# Interface changes in an antibody Fv designed against a glutaredoxin-like protein

The target is a TM0996/MTH895 family glutaredoxin-like protein from Bacteroidales, or possibly one domain of it.

Target sequence: MEIKVLGAGCAKCKTTYDLIQKVIDEHHLDVTLTKVEDIMEMLQYNIMATPAIVIDGVVRLKGYVPSTAEIEKLLGL

Starting Fv: VH: EVQLVQSGAEVKKPGSSVKVSCKASGYTFTNYLIHWVRQAPGQGLEWIGEIDPEDEETKYNQKFKDRATLTVDKSTSTAYMELSSLRSEDTAVYYCARPLNEEEPQLIDVWGQGTLVTVSS VL: DIQMTQSPSSVSASVGDRVTITCKASQSIDDELAWYQQKPGKSPKLLIYKANNLQSGVPSRFSDSGSGTDFTLTISSLQPEDFATYFCQQDWRRTLTFGGGTKVEIK

Folding the sequences together gives this model.
């Protein structure tokens, strides 16, 4: 499983990345978490709202900070 | 000009349902979420939920998830909010609303004129 | 959900007065707060969002301040057309929540 957090330096983006990393660590998940801040790479997903969470190439949410429960659900927990 | 035009006022009996329409114009309907918000007389604003017209994905306020249904008709650029099992506490003005821009889908800017729904026996 | 606590619930002031309205979030929302004005019988109108981004046509007497959990809306010199109810709204989470409102009455 590959998880990408798209967004350049915003407070929502940083908070979202940190929350996902925390859930990964707490559950000892074997997943790859990547932060994507490059505008050109973000454009390939045609995303206007950040943060965006992309899991295995599929956009799952955008424009808000997810709760811990939402993150757990996205990760299949 | 971006506009959201809602259906007219409704008077309903307890236990019935209401369906409010919201016709969008002046922009690409599928590019923006539609939010629904209500306001009881003399009260504050309460978010009911949102729908993405592109894929019809919805999210509801937990309070309403068992009674509210949000839908869209892409061919007419119209959003609908249906609320079932009406009670007197559901008497309110119901608004549809659109975000300021695509980058900030949770930041409401454009509001419909509101639809008064009165629930009385 | 993020609760928004707004105070005061009402204020009575004279034309030319400085009016300050506060809004507190139950958790940090950074600067992701909007202020709305609503006149009787009308839909809300977006005034300010994200720390002093004034909507087009909003007079410069309106300003906001704060970040994190504590926010204020200030009307520097109250005008007769400013008689209205004011609401804050957070846009940090998907579930939107609003402050309870502050009714500004002209003496």
């Amino acid at each position: 499983m590959e998880i990408k957090v798209l967004g350049a330096g915003c407070a929502k983006c940083k908070t979202t990345y940190d929350l996902i990393q925390k859930v990964i660590d707490e559950h000892h998940l074997d997943v790859t978490l990547t932060k994507v801040e490059d505008i050109m790479e973000m454009l390939q997903y045609n995303i206007m709202a950040t943060p965006a969470i992309v899991i295995d190439g599929v956009v799952r949410l955008k424009g808000y900070v997810p709760s811990t429960a939402e993150i757990e659900k996205l990760l299949g927990l | 000009e971006v506009q959201l035009v809602q259906s007219g006022a409704e008077v309903k009996k307890p236990g019935s349902s209401v369906k409010v329409s919201c016709k969008a114009s002046g922009y690409t309907f599928t590019n923006y979420l539609i939010h629904w918000v209500r306001q009881a007389p003399g009260q504050g604003l309460e978010w009911i939920g949102e729908i993405d017209p592109e894929d019809e994905e919805t999210k509801y306020n937990q309070k309403f998830k068992d009674r509210a249904t949000l839908t869209v008709d892409k061919s007419t650029s119209t959003a609908y909010m249906e609320l079932s099992s009406l009670r007197s506490e559901d008497t309110a003005v119901y608004y549809c609303a659109r975000p300021l821009n695509e980058e900030e889908p949770q930041l409401i800017d454009v509001w419909g004129q509101g639809t008064l729904v009165t629930v009385s026996s | 959900d993020i609760q928004m606590t707004q105070s005061p619930s009402s204020v009575s002031a004279s034309v030319g007065d400085r009016v300050t309205i506060t809004c507190k979030a139950s958790q940090s929302i950074d600067d992701e707060l909007a202020w709305y004005q609503q006149k009787p019988g009308k839909s809300p109108k977006l005034l300010i969002y994200k720390a002093n981004n004034l909507q087009s046509g909003v007079p410069s007497r309106f300003s906001d301040s704060g970040s994190g959990t504590d926010f204020t809306l200030t009307i520097s010199s109250l005008q007769p057309e400013d008689f209205a109810t004011y609401f804050c709204q957070q846009d940090w989470r998907r579930t939107l929540t609003f402050g309870g409102g502050t009714k500004v009455e002209i003496k």

The site on the target comprises helical residues Ala11, Lys12, Thr15 and Glu70, strand residues Arg60 and Lys62, and loop residues Cys10, Met48, Ala49, Gly63, Tyr64 and Val65. Numbering is sequential along each chain and follows no antibody scheme. Binder residues are labelled VH or VL, and unlabelled residues belong to the target.

All structures and effects on binding described here come from computation rather than measurement. Each design is made from, and compared with, the best one so far, called the working design.

## CDR-L3 and the heavy-chain loops

The first design combines VH E104D + VL R93S. VH Glu104, in CDR-H3, has no stable target contact, while VL Arg93, in CDR-L3, hydrogen-bonds to the backbone of target Pro66 and rests against Ser67. Against the target, this variant is predicted to perform better than the starting Fv, and it becomes the working design. VH Asp104 also lacks a stable contact, and VL Ser93 only grazes Tyr64 and Val65. The arginine's contacts appear dispensable, although the gain cannot be assigned to either change.

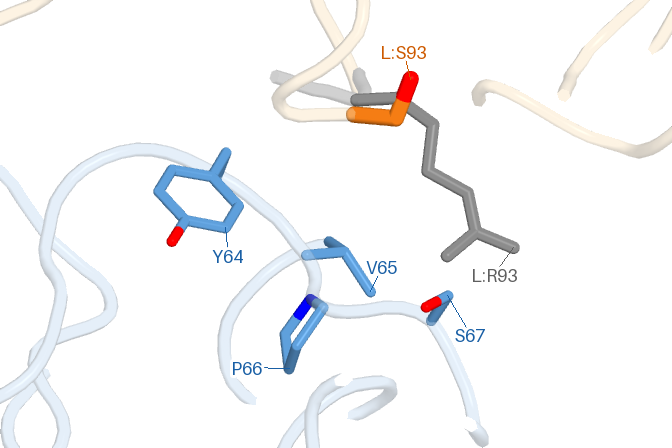
VL R93S beside target Tyr64, Val65, Pro66 and Ser67, with the old side chain gray, the new one orange and target residues blue. Only one of the repeated predictions is pictured each time, with dashes for its possible hydrogen bonds; the description keeps to bonds found in a majority of the models.

In VH E102L + VL R94W, the CDR-H3 glutamate being replaced lies against target Met48, and the CDR-L3 arginine both touches and hydrogen-bonds to Tyr64. With these changes, the Fv ends up with far worse predicted binding, and neither is kept. The complex cannot be modelled reliably. A rigid indole may fit poorly beside Tyr64, but the loss of the glutamate could equally be responsible.

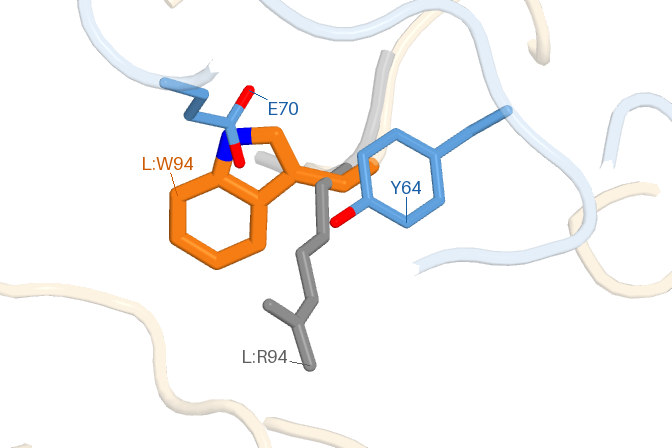
VL R94W with target Tyr64 and Glu70.

VH E54N + VH E57D alters two CDR-H2 glutamates, neither in steady contact with the target. The computed consequence for complex formation is a gain, and both changes enter the working design. The new residues make no steady contact either. Two side chains are shorter and one negative charge is gone, but the contacts do not explain the result.

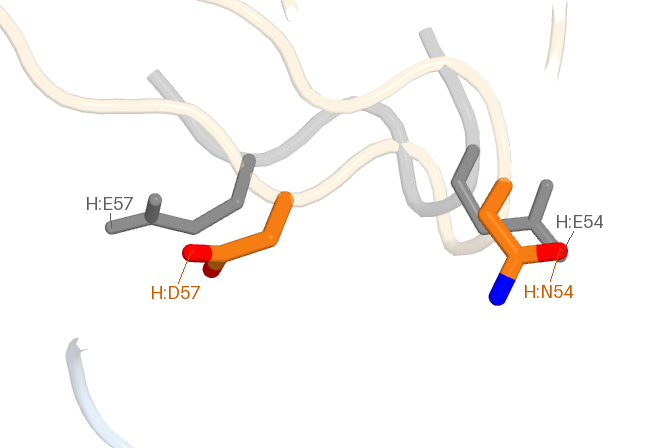
VH E54N + VH E57D, with no target residue near enough to be drawn.

## CDR-L1, CDR-H1 and neighboring CDR-L3 positions

VL E32Y replaces a CDR-L1 glutamate that lies against target Lys12 and forms a salt bridge with it. The expectation is that this change strengthens binding, and it is carried forward. VL Tyr32 keeps the contact with Lys12 without the salt bridge. Its ring plausibly offers a broad surface for the lysine's aliphatic stem, and perhaps a cation–π interaction, which could outweigh the charge pair.

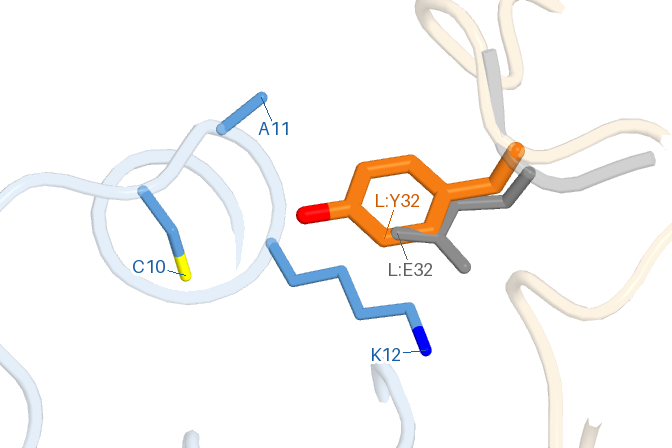
VL E32Y with target Cys10, Ala11 and Lys12.

VH L33F enlarges a CDR-H1 leucine that has no persistent target contact. The variant is predicted to be less able to bind, so the leucine stays. VH Phe33 reaches target Lys62, VH Asp52 and VH Asp55 gain salt bridges to that lysine, and VH Lys59 meets Tyr64. These added contacts do not account for the loss, though the cost of burying charges or accommodating the ring may exceed their benefit.

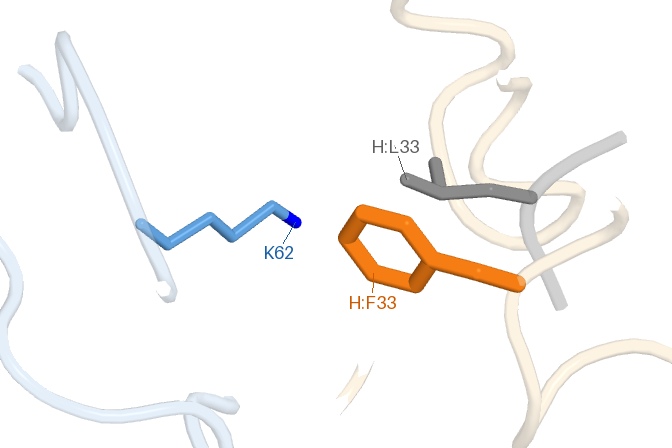
VH L33F with target Lys62.

VL Y32E + VL R94P removes the tyrosine on target Lys12 and an arginine that, in the current working design, touches Tyr64 and forms a salt bridge with Glu70. The computed verdict is a severely impaired binder, and the pair is discarded. No dependable binding arrangement emerges. Reversing the favorable tyrosine change probably contributes, and proline may also distort the CDR-L3 backbone.

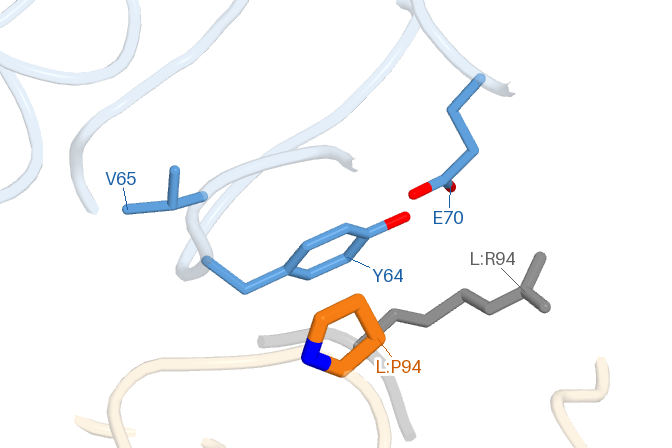
VL R94P with target Tyr64, Val65 and Glu70.

VL Y32M changes only the tyrosine lying against target Lys12. In the prediction, this variant performs far worse than the working design, which keeps its tyrosine. VL Met32 still touches Lys12, while VH Gln106 loses a contact it had with Tyr64. Hydrophobic contact alone seems insufficient here, suggesting that the tyrosine's flat ring or its hydroxyl matters.

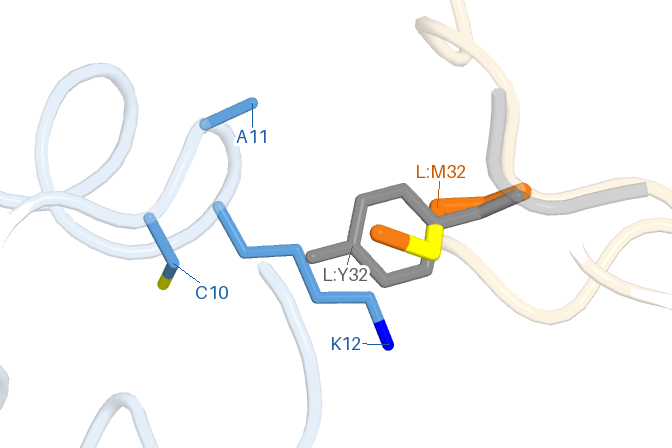
VL Y32M with target Cys10, Ala11 and Lys12.

VL Y32L + VL W92L exchanges two aromatic residues for leucine. VL Tyr32 contacts target Lys12, while VL Trp92, in CDR-L3, spans Ala11, Lys12, Thr15 and Val65 and shares a backbone-to-backbone hydrogen bond with Val65. As modelled, the Fv ends up binding far worse, and the design is dropped. Its placement on the target is uncertain. Two leucines probably cannot cover the surface that the rings occupy, although their separate effects are unresolved.

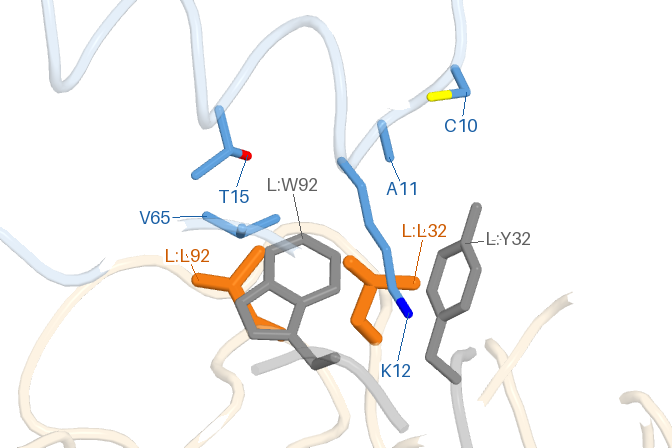
VL Y32L + VL W92L with target Cys10, Ala11, Lys12, Thr15 and Val65.

## CDR-L3 and the surfaces around target Tyr64 and Lys12

VL R94L replaces the arginine that lies against target Tyr64 and pairs with Glu70. The predicted effect on complex formation is a gain, and the leucine joins the working design. VL Leu94 nestles against both Tyr64 and Glu70, and VH Lys59 gains a contact with Tyr64. A compact nonpolar side chain may suit the tyrosine ring better than a long, flexible, charged one, even at the cost of a salt bridge.

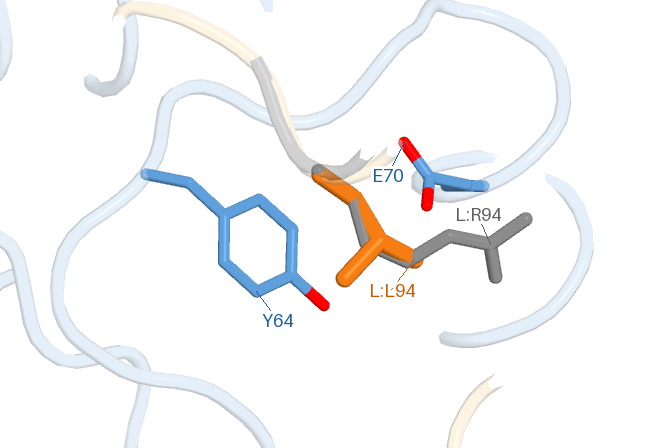
VL R94L with target Tyr64 and Glu70.

VL Y32E + VL W92F changes both rings that contact target Lys12, including the tryptophan that also covers Ala11, Thr15 and Val65. The pair is expected to weaken binding greatly and is not adopted. VL Glu32 restores the salt bridge to Lys12, but VL Phe92 retains only the packing and backbone hydrogen bond with Val65. VL Asp91 loses its hydrogen bond to Lys12, and the like charge of VL Lys50 now sits near that lysine. The salt bridge apparently cannot compensate for these disturbances.

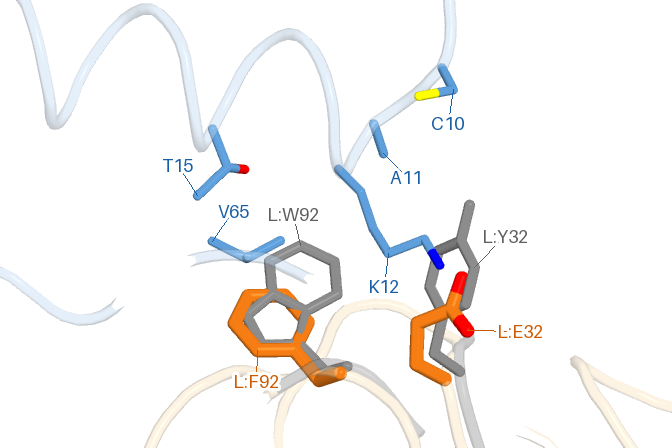
VL Y32E + VL W92F with target Cys10, Ala11, Lys12, Thr15 and Val65.

VH E103R + VL S93R replaces a CDR-H3 glutamate resting on target Met48 and the serine that brushes Tyr64 and Val65. The changes are predicted to leave the Fv much less able to bind, and the working design stands. VH Arg103 still touches Met48, and VL Arg93 lies against Val65 and Ser67, so the contacts offer no clear explanation. Added positive charge may be unfavorable at a site bearing Lys12, Arg60 and Lys62.

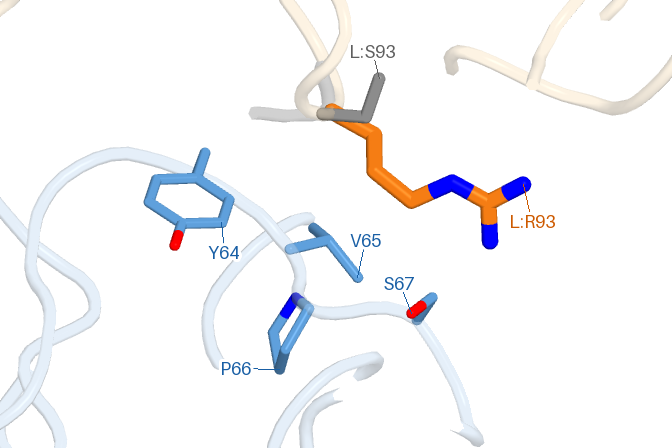
VL S93R with target Tyr64, Val65, Pro66 and Ser67.

VH Q106I + VL W92Q alters the CDR-H3 glutamine on target Tyr64 and the tryptophan that links the Lys12 helix to Val65. The computation returns a greatly impaired binder, and both changes are set aside. No reliable complex is obtained. Glutamine lacks the indole's broad nonpolar face, a likely cause, but a contribution from VH Ile106 cannot be excluded.

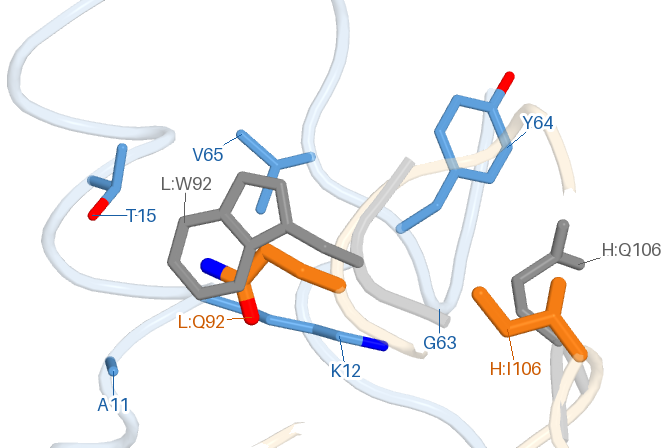
VH Q106I + VL W92Q, superimposed on the earlier design's pose, with target Ala11, Lys12, Thr15, Gly63, Tyr64 and Val65.

VL D91W + VL L94I replaces a CDR-L3 aspartate that makes a backbone hydrogen bond to target Lys12, along with the leucine on Tyr64 and Glu70. Against the target, this variant is computed to perform far worse than the working design and is not retained. VL Trp91 preserves the hydrogen bond, while VL Ile94 touches Tyr64 but no longer Glu70. Branching closer to the backbone may shorten its reach, and the tryptophan adds bulk without new contacts.

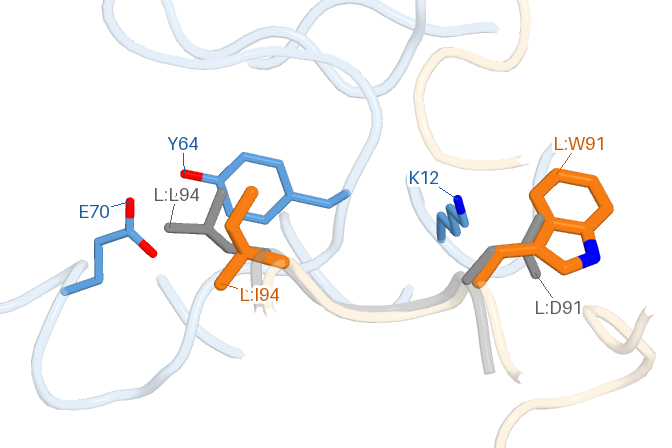
VL D91W + VL L94I with target Lys12, Tyr64 and Glu70.

VH K59F + VL L94V changes two neighbors of target Tyr64, the CDR-H2 lysine and the leucine that also meets Glu70. Here the Fv ends up with much poorer predicted binding, and neither change is carried forward. The model does not settle on a trustworthy orientation. Valine may be too short, or phenylalanine may crowd Tyr64.

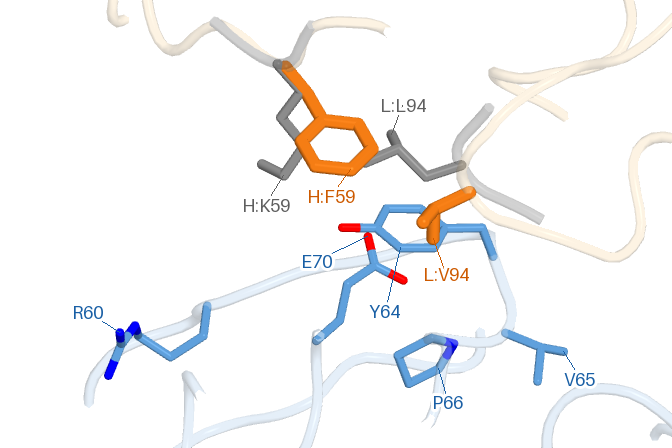
VH K59F + VL L94V, superimposed on the earlier design's pose, with target Arg60, Tyr64, Val65, Pro66 and Glu70.

VL Y32K + VL L94V replaces the tyrosine on target Lys12 and the leucine on Tyr64 and Glu70. The modelled consequence for complex formation is a large loss, leaving the working design unchanged. VL Lys32 still contacts Lys12, and VL Val94 reaches only Tyr64. Setting one lysine against another is probably unfavorable, and the missing Glu70 contact, also seen with isoleucine, may add to the cost.

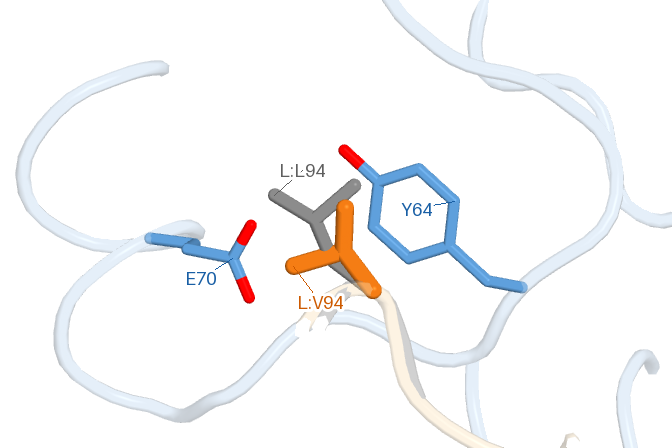
VL L94V with target Tyr64 and Glu70.

## The interface as a whole

The best design overall is the one obtained with VL R94L, carrying VH E54N + VH E57D + VH E104D + VL E32Y + VL R93S + VL R94L. It is predicted to bind far better than the starting Fv, and its interface is modelled with confidence.

Final Fv: VH: EVQLVQSGAEVKKPGSSVKVSCKASGYTFTNYLIHWVRQAPGQGLEWIGEIDPNDEDTKYNQKFKDRATLTVDKSTSTAYMELSSLRSEDTAVYYCARPLNEEDPQLIDVWGQGTLVTVSS VL: DIQMTQSPSSVSASVGDRVTITCKASQSIDDYLAWYQQKPGKSPKLLIYKANNLQSGVPSRFSDSGSGTDFTLTISSLQPEDFATYFCQQDWSLTLTFGGGTKVEIK

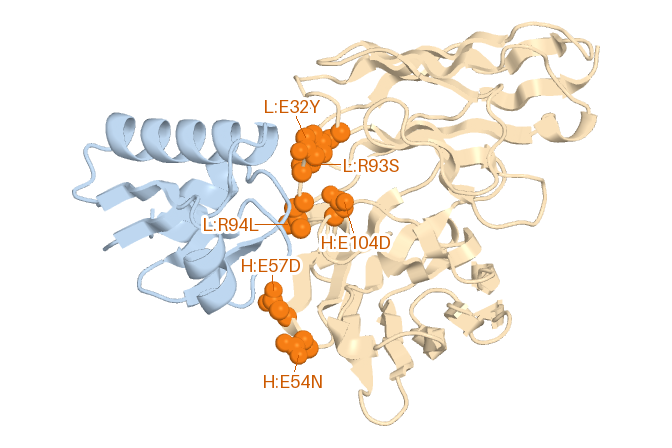
The final complex, with the target pale blue, the binder pale orange and side chains that differ from the start shown as orange spheres.

The predictions favor aromatic packing around target Lys12, with tyrosine at VL 32 and tryptophan at VL 92, the latter reaching across Ala11, Thr15 and Val65. Backbone hydrogen bonds from VL Asp91 to Lys12 and from VL Trp92 to Val65 accompany this packing. At Tyr64 and Glu70 they favor a nonpolar leucine at VL 94, with VH Lys59 and VH Gln106 also bordering Tyr64. Single changes support VL Tyr32 and VL Leu94, whereas the case for VL Trp92 rests on its contacts and on paired changes.

VH Glu102 and VH Glu103 on Met48, VH Pro105 on Ala49 and Gly63, and VL Asp30 on Ala11 complete the interface, although their individual preferences remain unresolved.

The predictions disfavor methionine at VL 32 and phenylalanine at VH 33. With the caution due to paired changes, they also disfavor leucine or lysine at VL 32, smaller residues at VL 92, tryptophan, proline or β-branched residues at VL 94, and arginines at VH 103 and VL 93 together. At VL 32 and VL 94, well-fitted uncharged side chains are favored over salt bridges, and extra contacts alone do not ensure better predicted binding.